The starting design was a 122-residue nanobody modelled against a DUF3006 domain-containing protein from Ruminococcus. It sat on a surface of strands and loops, which it reached with its CDRs and part of its framework.

The target sequence, possibly a single domain of the protein, was: MTVIDRFENGYAVLVNESGTVIIPKSELPPDAAEGDAVLLRDGRYVTDRKAAEKKRKQVRERLKRLIKEDKQ

The starting nanobody was: QVQLQESGGGLVQAGGSLRLSCAVSGSLSNFFRLGWYRQAPGKQREFVASISRSGSTLYRDSVKGRFTISRDNAKNTVYLQMNSLKPEDTAVYYCNAVGESPVYPGDESFYWGQGTQVTVSS

Co-folded model of the target and the binder:
Amino acid sequence: MTVIDRFENGYAVLVNESGTVIIPKSELPPDAAEGDAVLLRDGRYVTDRKAAEKKRKQVRERLKRLIKEDKQ
Amino acid sequence: QVQLQESGGGLVQAGGSLRLSCAVSGSLSNFFRLGWYRQAPGKQREFVASISRSGSTLYRDSVKGRFTISRDNAKNTVYLQMNSLKPEDTAVYYCNAVGESPVYPGDESFYWGQGTQVTVSS
């Protein structure tokens, strides 16, 4: 699974188990965000909304735990 | 299986030129993006240049104007023309291809060569 690790000055850094590559940010959908999973379809990147939403849910639950621990 | 074989590295004086080649098994049109990365000892691998299937190029700022990426679809070869070389360009240069995963349709895989050494002496 390939994910957007970060954006840098018009580039996107893509990461998967095969390593890290750089692409122009303009080759991603306009709504693409860091942490989104992406797929190549007909030579164009699309977001994989199901995988990205599952990841965002996991991150939200982890953040809730950390906020709770900080108040204690 | 996708194989990438770099050649053309060597020792060159500052201000000199080298042309790297990357022979790719199979058609270049099967890949969405082809490129070059480099790694100096003790440093992270860094992007140098890439070219899309449509021919659109992208360069690291420090090599822009000095390096030119190109490809020859008939020979299934990607080139990096390196001019005005500086000691800072010394690194192992890796060819890279972005293509579809052979295991998971719709996923992508990044393919890498074994690298070729470029050494620029002052």

Residues are numbered sequentially along each chain, not by an antibody scheme. All the structures and binding outcomes here were predicted by computer, and none was measured.

In CDR3, the binder's Phe110 lay along the target from Leu14 to Val21, Val98 touched Val21, and Gly106 paired backbone to backbone with Leu40. Its Glu108 hydrogen-bonded to the target's Asn16 and Tyr45, and Ser109 to Ser18. In CDR1, Phe32 rested on the target's Leu40 and Gly43, while Arg33 lay against Pro24 and formed a salt bridge with Glu27. Leu58 in CDR2 met the target's Tyr11 and Pro24. From the framework, Tyr37, Phe47 and Trp112 reached the target's Val21, Ile22 and Ser18. This design served as the current lead until a variant outranked it.

After R33Y, the predicted interface was plausibly less stable than the current lead's. The binder's Arg33 had both covered the target's Pro24 and paired with Glu27, whereas the tyrosine variant could not be placed with confidence. A tyrosine ring can stack on proline but carries no positive charge, so losing the salt bridge was a likely cause.

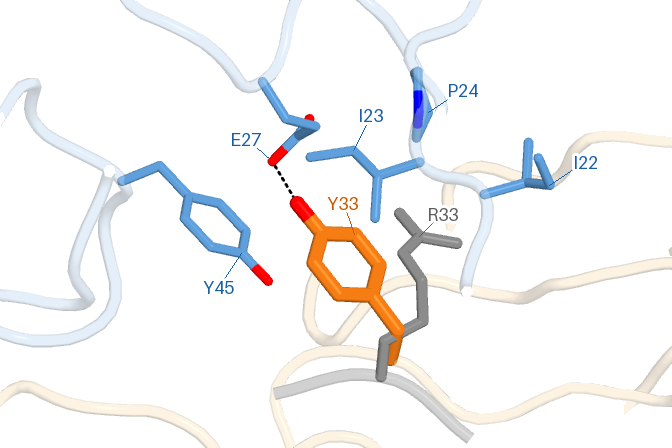
R33Y near the target's Pro24 and Glu27, with the old side chain in gray, the new one in orange and target residues in blue. These views use one predicted model apiece and draw its polar contacts as dashes; only those that persist from model to model count as bonds in the text.

For the Y59L variant, predicted binding probably persisted unchanged. Neither residue at this CDR2 position made lasting contact with the target, so there was little to gain or lose. The binder kept Tyr59.

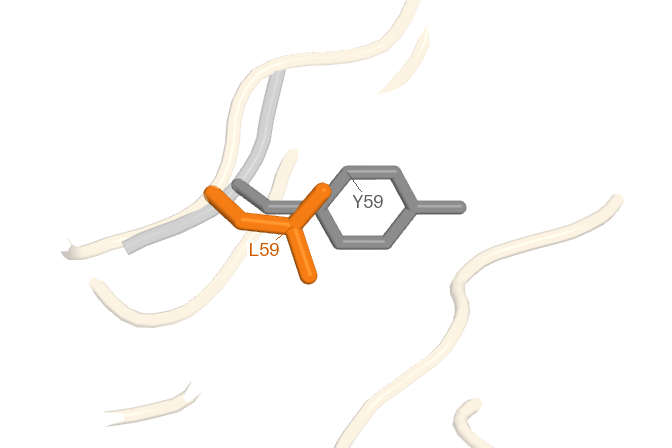
Y59L, with no target residue close enough to be drawn.

Here F110G lowered predicted binding, and it was not kept. The binder's Phe110 had spread across the target's Leu14 to Asn16 and Ser18 to Val21, and without it no reliable pose emerged. Glycine removes the whole ring and makes a loop more flexible, either of which could have unsettled CDR3.

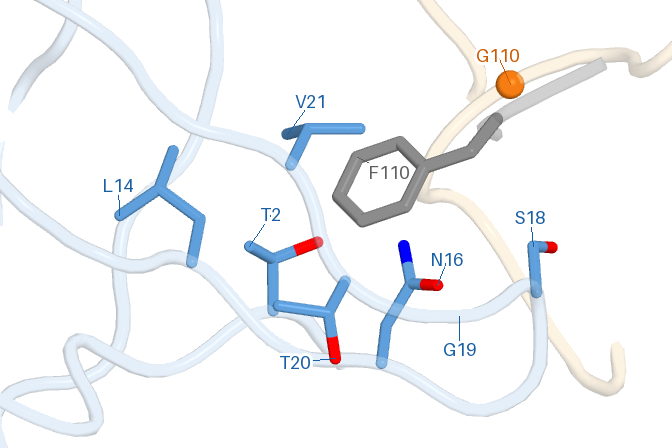
F110G laid onto the earlier pose, beside the target's Leu14, Asn16, Ser18 and Val21.

R33E/L58I had essentially no effect on computed binding, yet the nanobody docked differently. Its positions 33 and 58 left the patch around the target's Pro24: Glu33 formed a salt bridge with the target's Arg56, and Ile58 leaned on Arg56 and Arg60. A glutamate would be expected to repel the target's Glu27, which may have encouraged the move. The tie therefore did not show that the original site accepted these changes, and the current lead stayed.

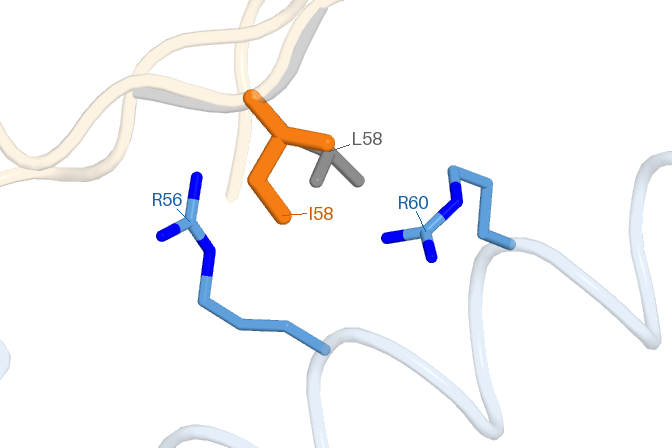
L58I with the old binder laid onto the new pose, beside the target's Arg56 and Arg60.

The F32R/L58F/E108D mutant was predicted to bind the target far more avidly than the current lead, and it took over that role. The binder's Arg32 still touched the target's Leu40, though no longer Gly43, and Phe58 offered Tyr11 and Pro24 an aromatic face where leucine had been. The shorter Asp108 kept the hydrogen bonds to the target's Asn16 and Tyr45 but gave up packing on Thr2 and Leu40. Next door, the binder's Asp107 gained hydrogen bonds to the backbone of Met1 and Thr2. Better ring packing and a resettled CDR3 were both plausible contributors, but no single change could be credited.

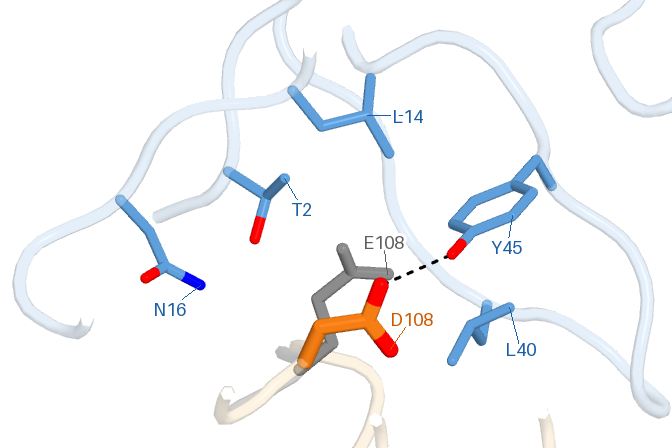
E108D among the target's Thr2, Asn16, Leu40 and Tyr45.

For the F58L/F110L variant, expected binding was far weaker than the current lead's. The binder lost both the ring on the target's Tyr11 and Pro24 and the ring along Leu14 to Val21, and its pose became uncertain. Leucine is hydrophobic too, which suggested that size or flatness mattered at one or both sites. Both phenylalanines stayed.

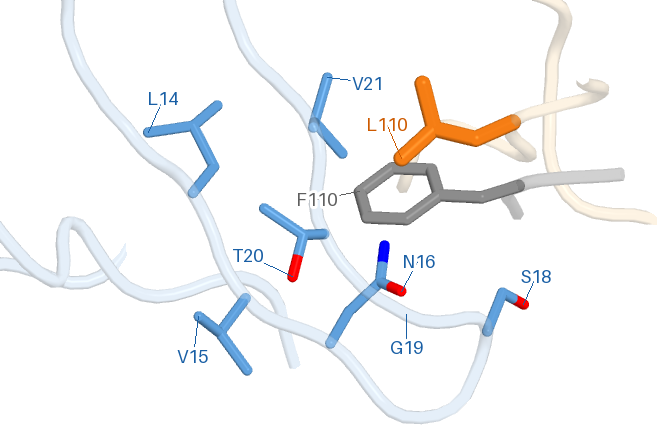
F110L beside the target's Leu14, Asn16, Thr20 and Val21.

With D108G, the modelled interface was plausibly less stable. The binder's Gly108 kept the backbone hydrogen bond to the target's Asn16 but lost the bond and packing with Tyr45, and Phe110 lost a backbone hydrogen bond to Ser18. Elsewhere, the binder's Arg32 gained interactions with Glu27 and Gly43, and Glu100 met Leu40, evidently without making up the difference. Asp108, which seemed to help brace the loop against Tyr45, was retained.

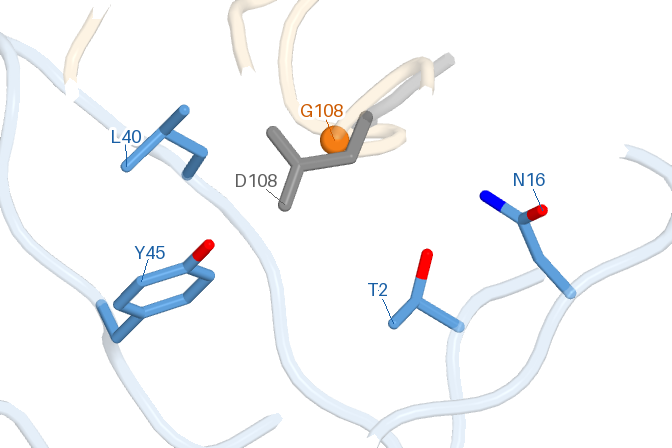
D108G near the target's Thr2, Asn16, Leu40 and Tyr45.

For F58N/D107G/D108E, predicted binding probably deteriorated sharply, and the variant was dropped. No dependable pose remained to inspect. The binder had traded its ring on the target's Tyr11 and Pro24 for a small polar group, removed the Asp107 side chain beside Met1 and Thr2, and lengthened the acid facing Tyr45. Glu108 had made that contact in the starting design, so suspicion fell more on the other changes or on the combination.

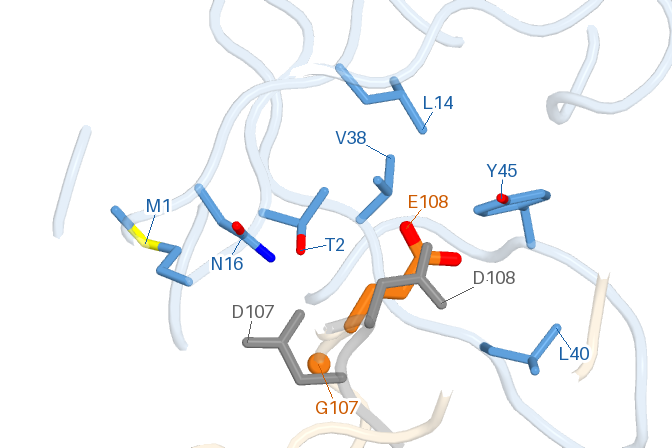
D108E and D107G near the target's Met1, Thr2, Asn16 and Tyr45.

Here V98I raised predicted binding and gave a new current lead. Both the old and the new residue at this CDR3 position rested on the target's Val21, so the contacts alone did not explain the gain. Isoleucine keeps valine's branched shape and adds a carbon, which may have filled this hydrophobic spot more snugly.

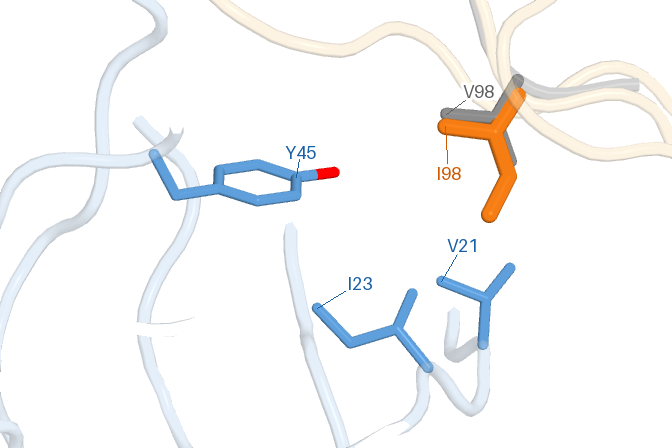
V98I beside the target's Val21, Ile23 and Tyr45.

G106Q/D107Y/F110H greatly weakened computed binding and was set aside. The binder's Gly106 had paired with the backbone of the target's Leu40, Asp107 had bonded to Met1 and Thr2, and Phe110 had covered the stretch around Val21. The variant found no convincing pose. Glutamine may have crowded the backbone pairing, and histidine is smaller and more polar than phenylalanine, but the three effects could not be separated.

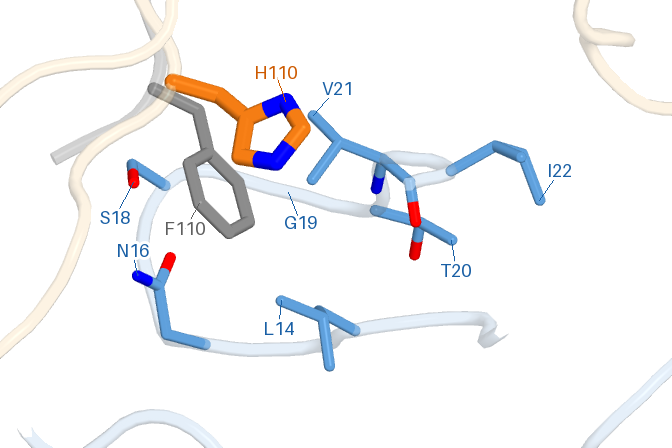
F110H laid onto the earlier pose, beside the target's Leu14, Asn16, Ser18 and Val21.

The F58V/F110L mutant was expected to bind far less avidly than the current lead, which stayed in place. As with F58L/F110L, aliphatic side chains replaced both binder rings, and the model could not dock the result reliably. Valine probably had too little reach to span the target's Tyr11 and Pro24, though the shared F110L might have accounted for much of both losses.

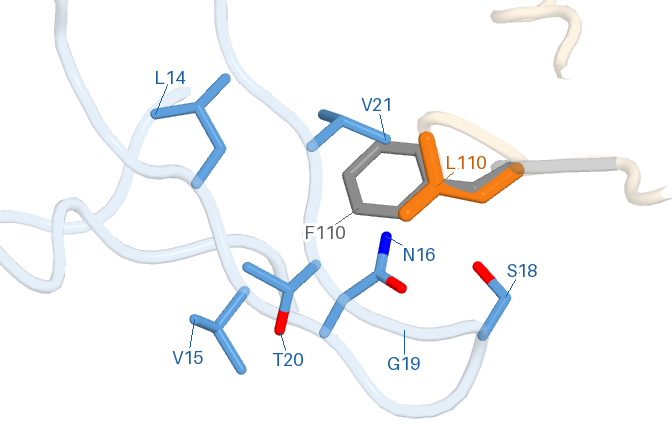
F110L laid onto the earlier pose, along the target's Leu14 to Asn16 and Ser18 to Val21.

For the R33V variant, we expected much weaker binding than the current lead's, so Arg33 stayed. Valine has neither arginine's length to lie along the target's Pro24 nor its charge to pair with Glu27, and no clear pose was found. Together with R33Y, this suggested that a hydrophobic surface alone was not enough here.

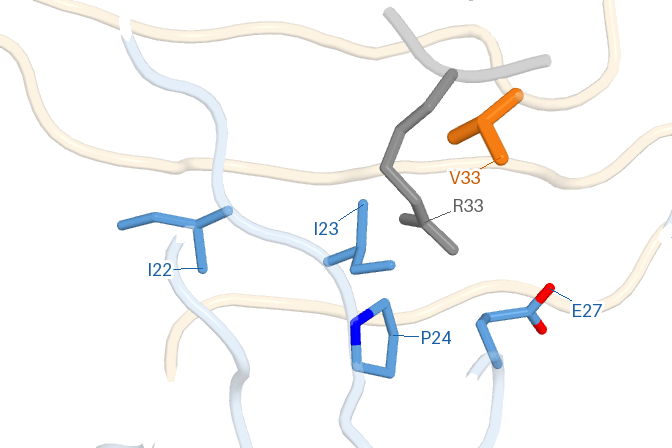
R33V near the target's Ile22, Pro24 and Glu27.

The predicted interface after G106I/F110K was plausibly far less stable, and neither change was carried forward. The binder now had a bulky, branched residue where its backbone had met the target's Leu40, and a flexible, charged one where a ring had covered Leu14 and Val21. Either could explain the absence of a trustworthy pose, since lysine is costly to bury and isoleucine restricts the shapes a loop can take.

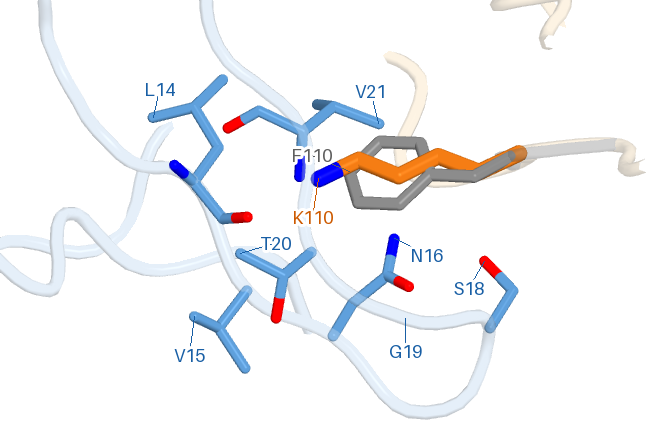
F110K laid onto the earlier pose, beside the target's Leu14, Asn16, Gly19 and Val21.

For the S109N variant, computed binding probably held steady. In the current lead, the binder's Ser109 only grazed the target's Asn16 and Ser18, while Asn109 formed a hydrogen bond to Ser18. Such a bond can merely replace one to water, which may be why it brought no clear gain. The change was not adopted.

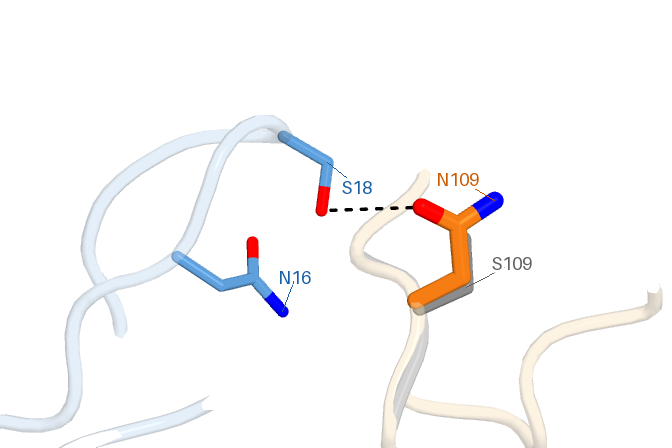
S109N beside the target's Asn16 and Ser18.

Here R33L/G106E lowered predicted binding steeply and left the pose unresolved. Leucine could not reproduce the binder's salt bridge to the target's Glu27, and glutamate added bulk and charge at the backbone pairing with Leu40. The earlier single changes at position 33 made R33L a plausible cause on its own, so the cost of G106E remained unknown. Both were discarded.

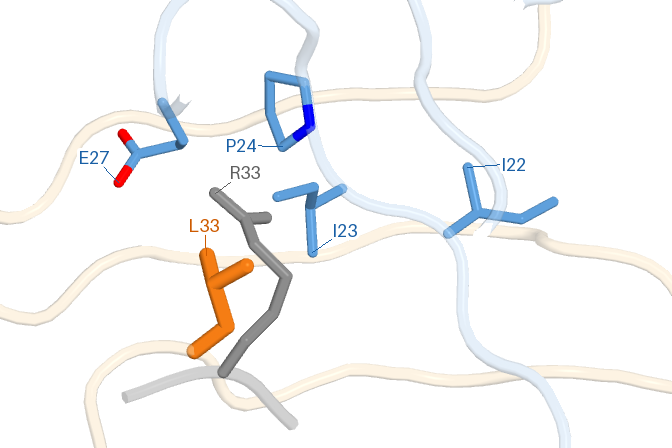
R33L near the target's Ile22, Pro24 and Glu27.

F58N/N96H/D107K greatly weakened modelled binding, and the current lead was unchanged. The binder again lost its ring on the target's Tyr11 and Pro24, while histidine enlarged a residue that had just brushed Val21 and lysine reversed the charge beside Met1 and Thr2. With no credible pose, the cause could not be pinned down, although F58N had now appeared in two large losses.

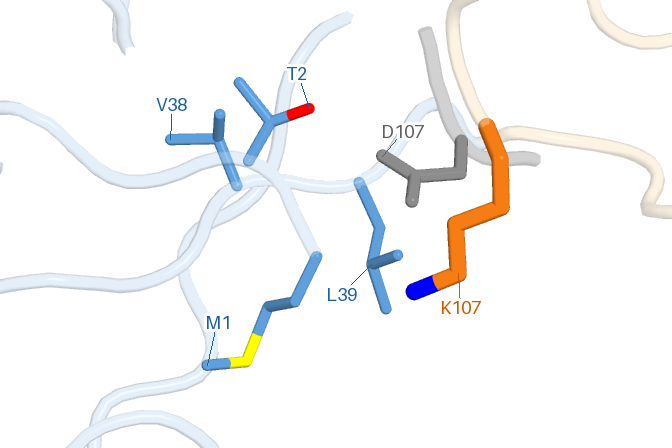
D107K laid onto the earlier pose, near the target's Met1, Thr2, Val38 and Leu39.

The D107M/S109V mutant was predicted to bind more avidly than the current lead, and replaced it. The binder's Met107 gave up the aspartate's hydrogen bonds and only skimmed the target's Met1, while Val109 made marginal contact with Ser18. Meanwhile, the binder's Asp108 gained a hydrogen bond and packing with Thr2, and Arg32 gained a salt bridge with Glu27. The benefit may thus have been indirect, through a small resettling of the interface, and it could not be assigned to either change alone.

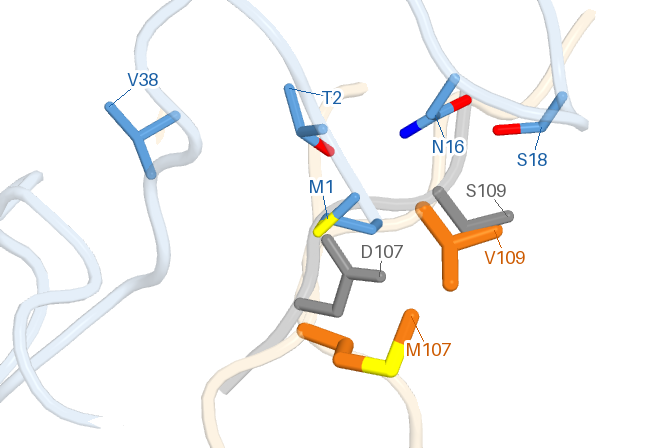
D107M and S109V near the target's Met1, Thr2, Asn16 and Ser18.

The best design overall carried F32R/L58F/V98I/D107M/E108D/S109V. It had a confidently modelled interface and was predicted to bind far better than the starting nanobody.

Its sequence was: QVQLQESGGGLVQAGGSLRLSCAVSGSLSNFRRLGWYRQAPGKQREFVASISRSGSTFYRDSVKGRFTISRDNAKNTVYLQMNSLKPEDTAVYYCNAIGESPVYPGMDVFYWGQGTQVTVSS

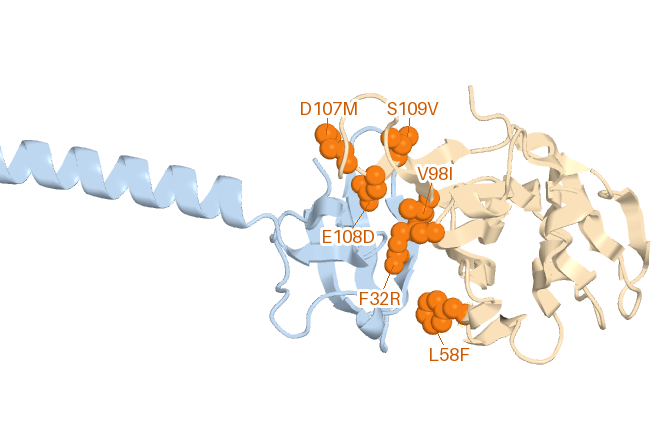
The final complex, with the target in pale blue, the binder in pale orange and side chains that differ from the start as orange spheres.

Taken together, the predictions favored a binder that covered the target's Leu14 to Pro24 with well-fitted hydrophobic side chains. That meant Phe110 along Leu14 to Val21, Ile98 on Val21, and Phe58 on Tyr11, Ile22 and Pro24, supported by the unchanged Tyr37, Phe47 and Trp112. They also favored Arg33 paired with the target's Glu27, joined in the best design by Arg32, and a short acid at 108 bonding to Thr2, Asn16 and Tyr45. Gly106 preserved the backbone pairing with Leu40, although it was never changed alone. Binder positions 59 and 109 looked more permissive, and 107 did not need its charge when methionine came with Val109.

The predictions argued against an uncharged residue at 33, glycine at 108, and any of the replacements tried for Phe110. Smaller or polar residues in place of Phe58 and added bulk at 106 also looked risky, though that evidence came only from combined changes.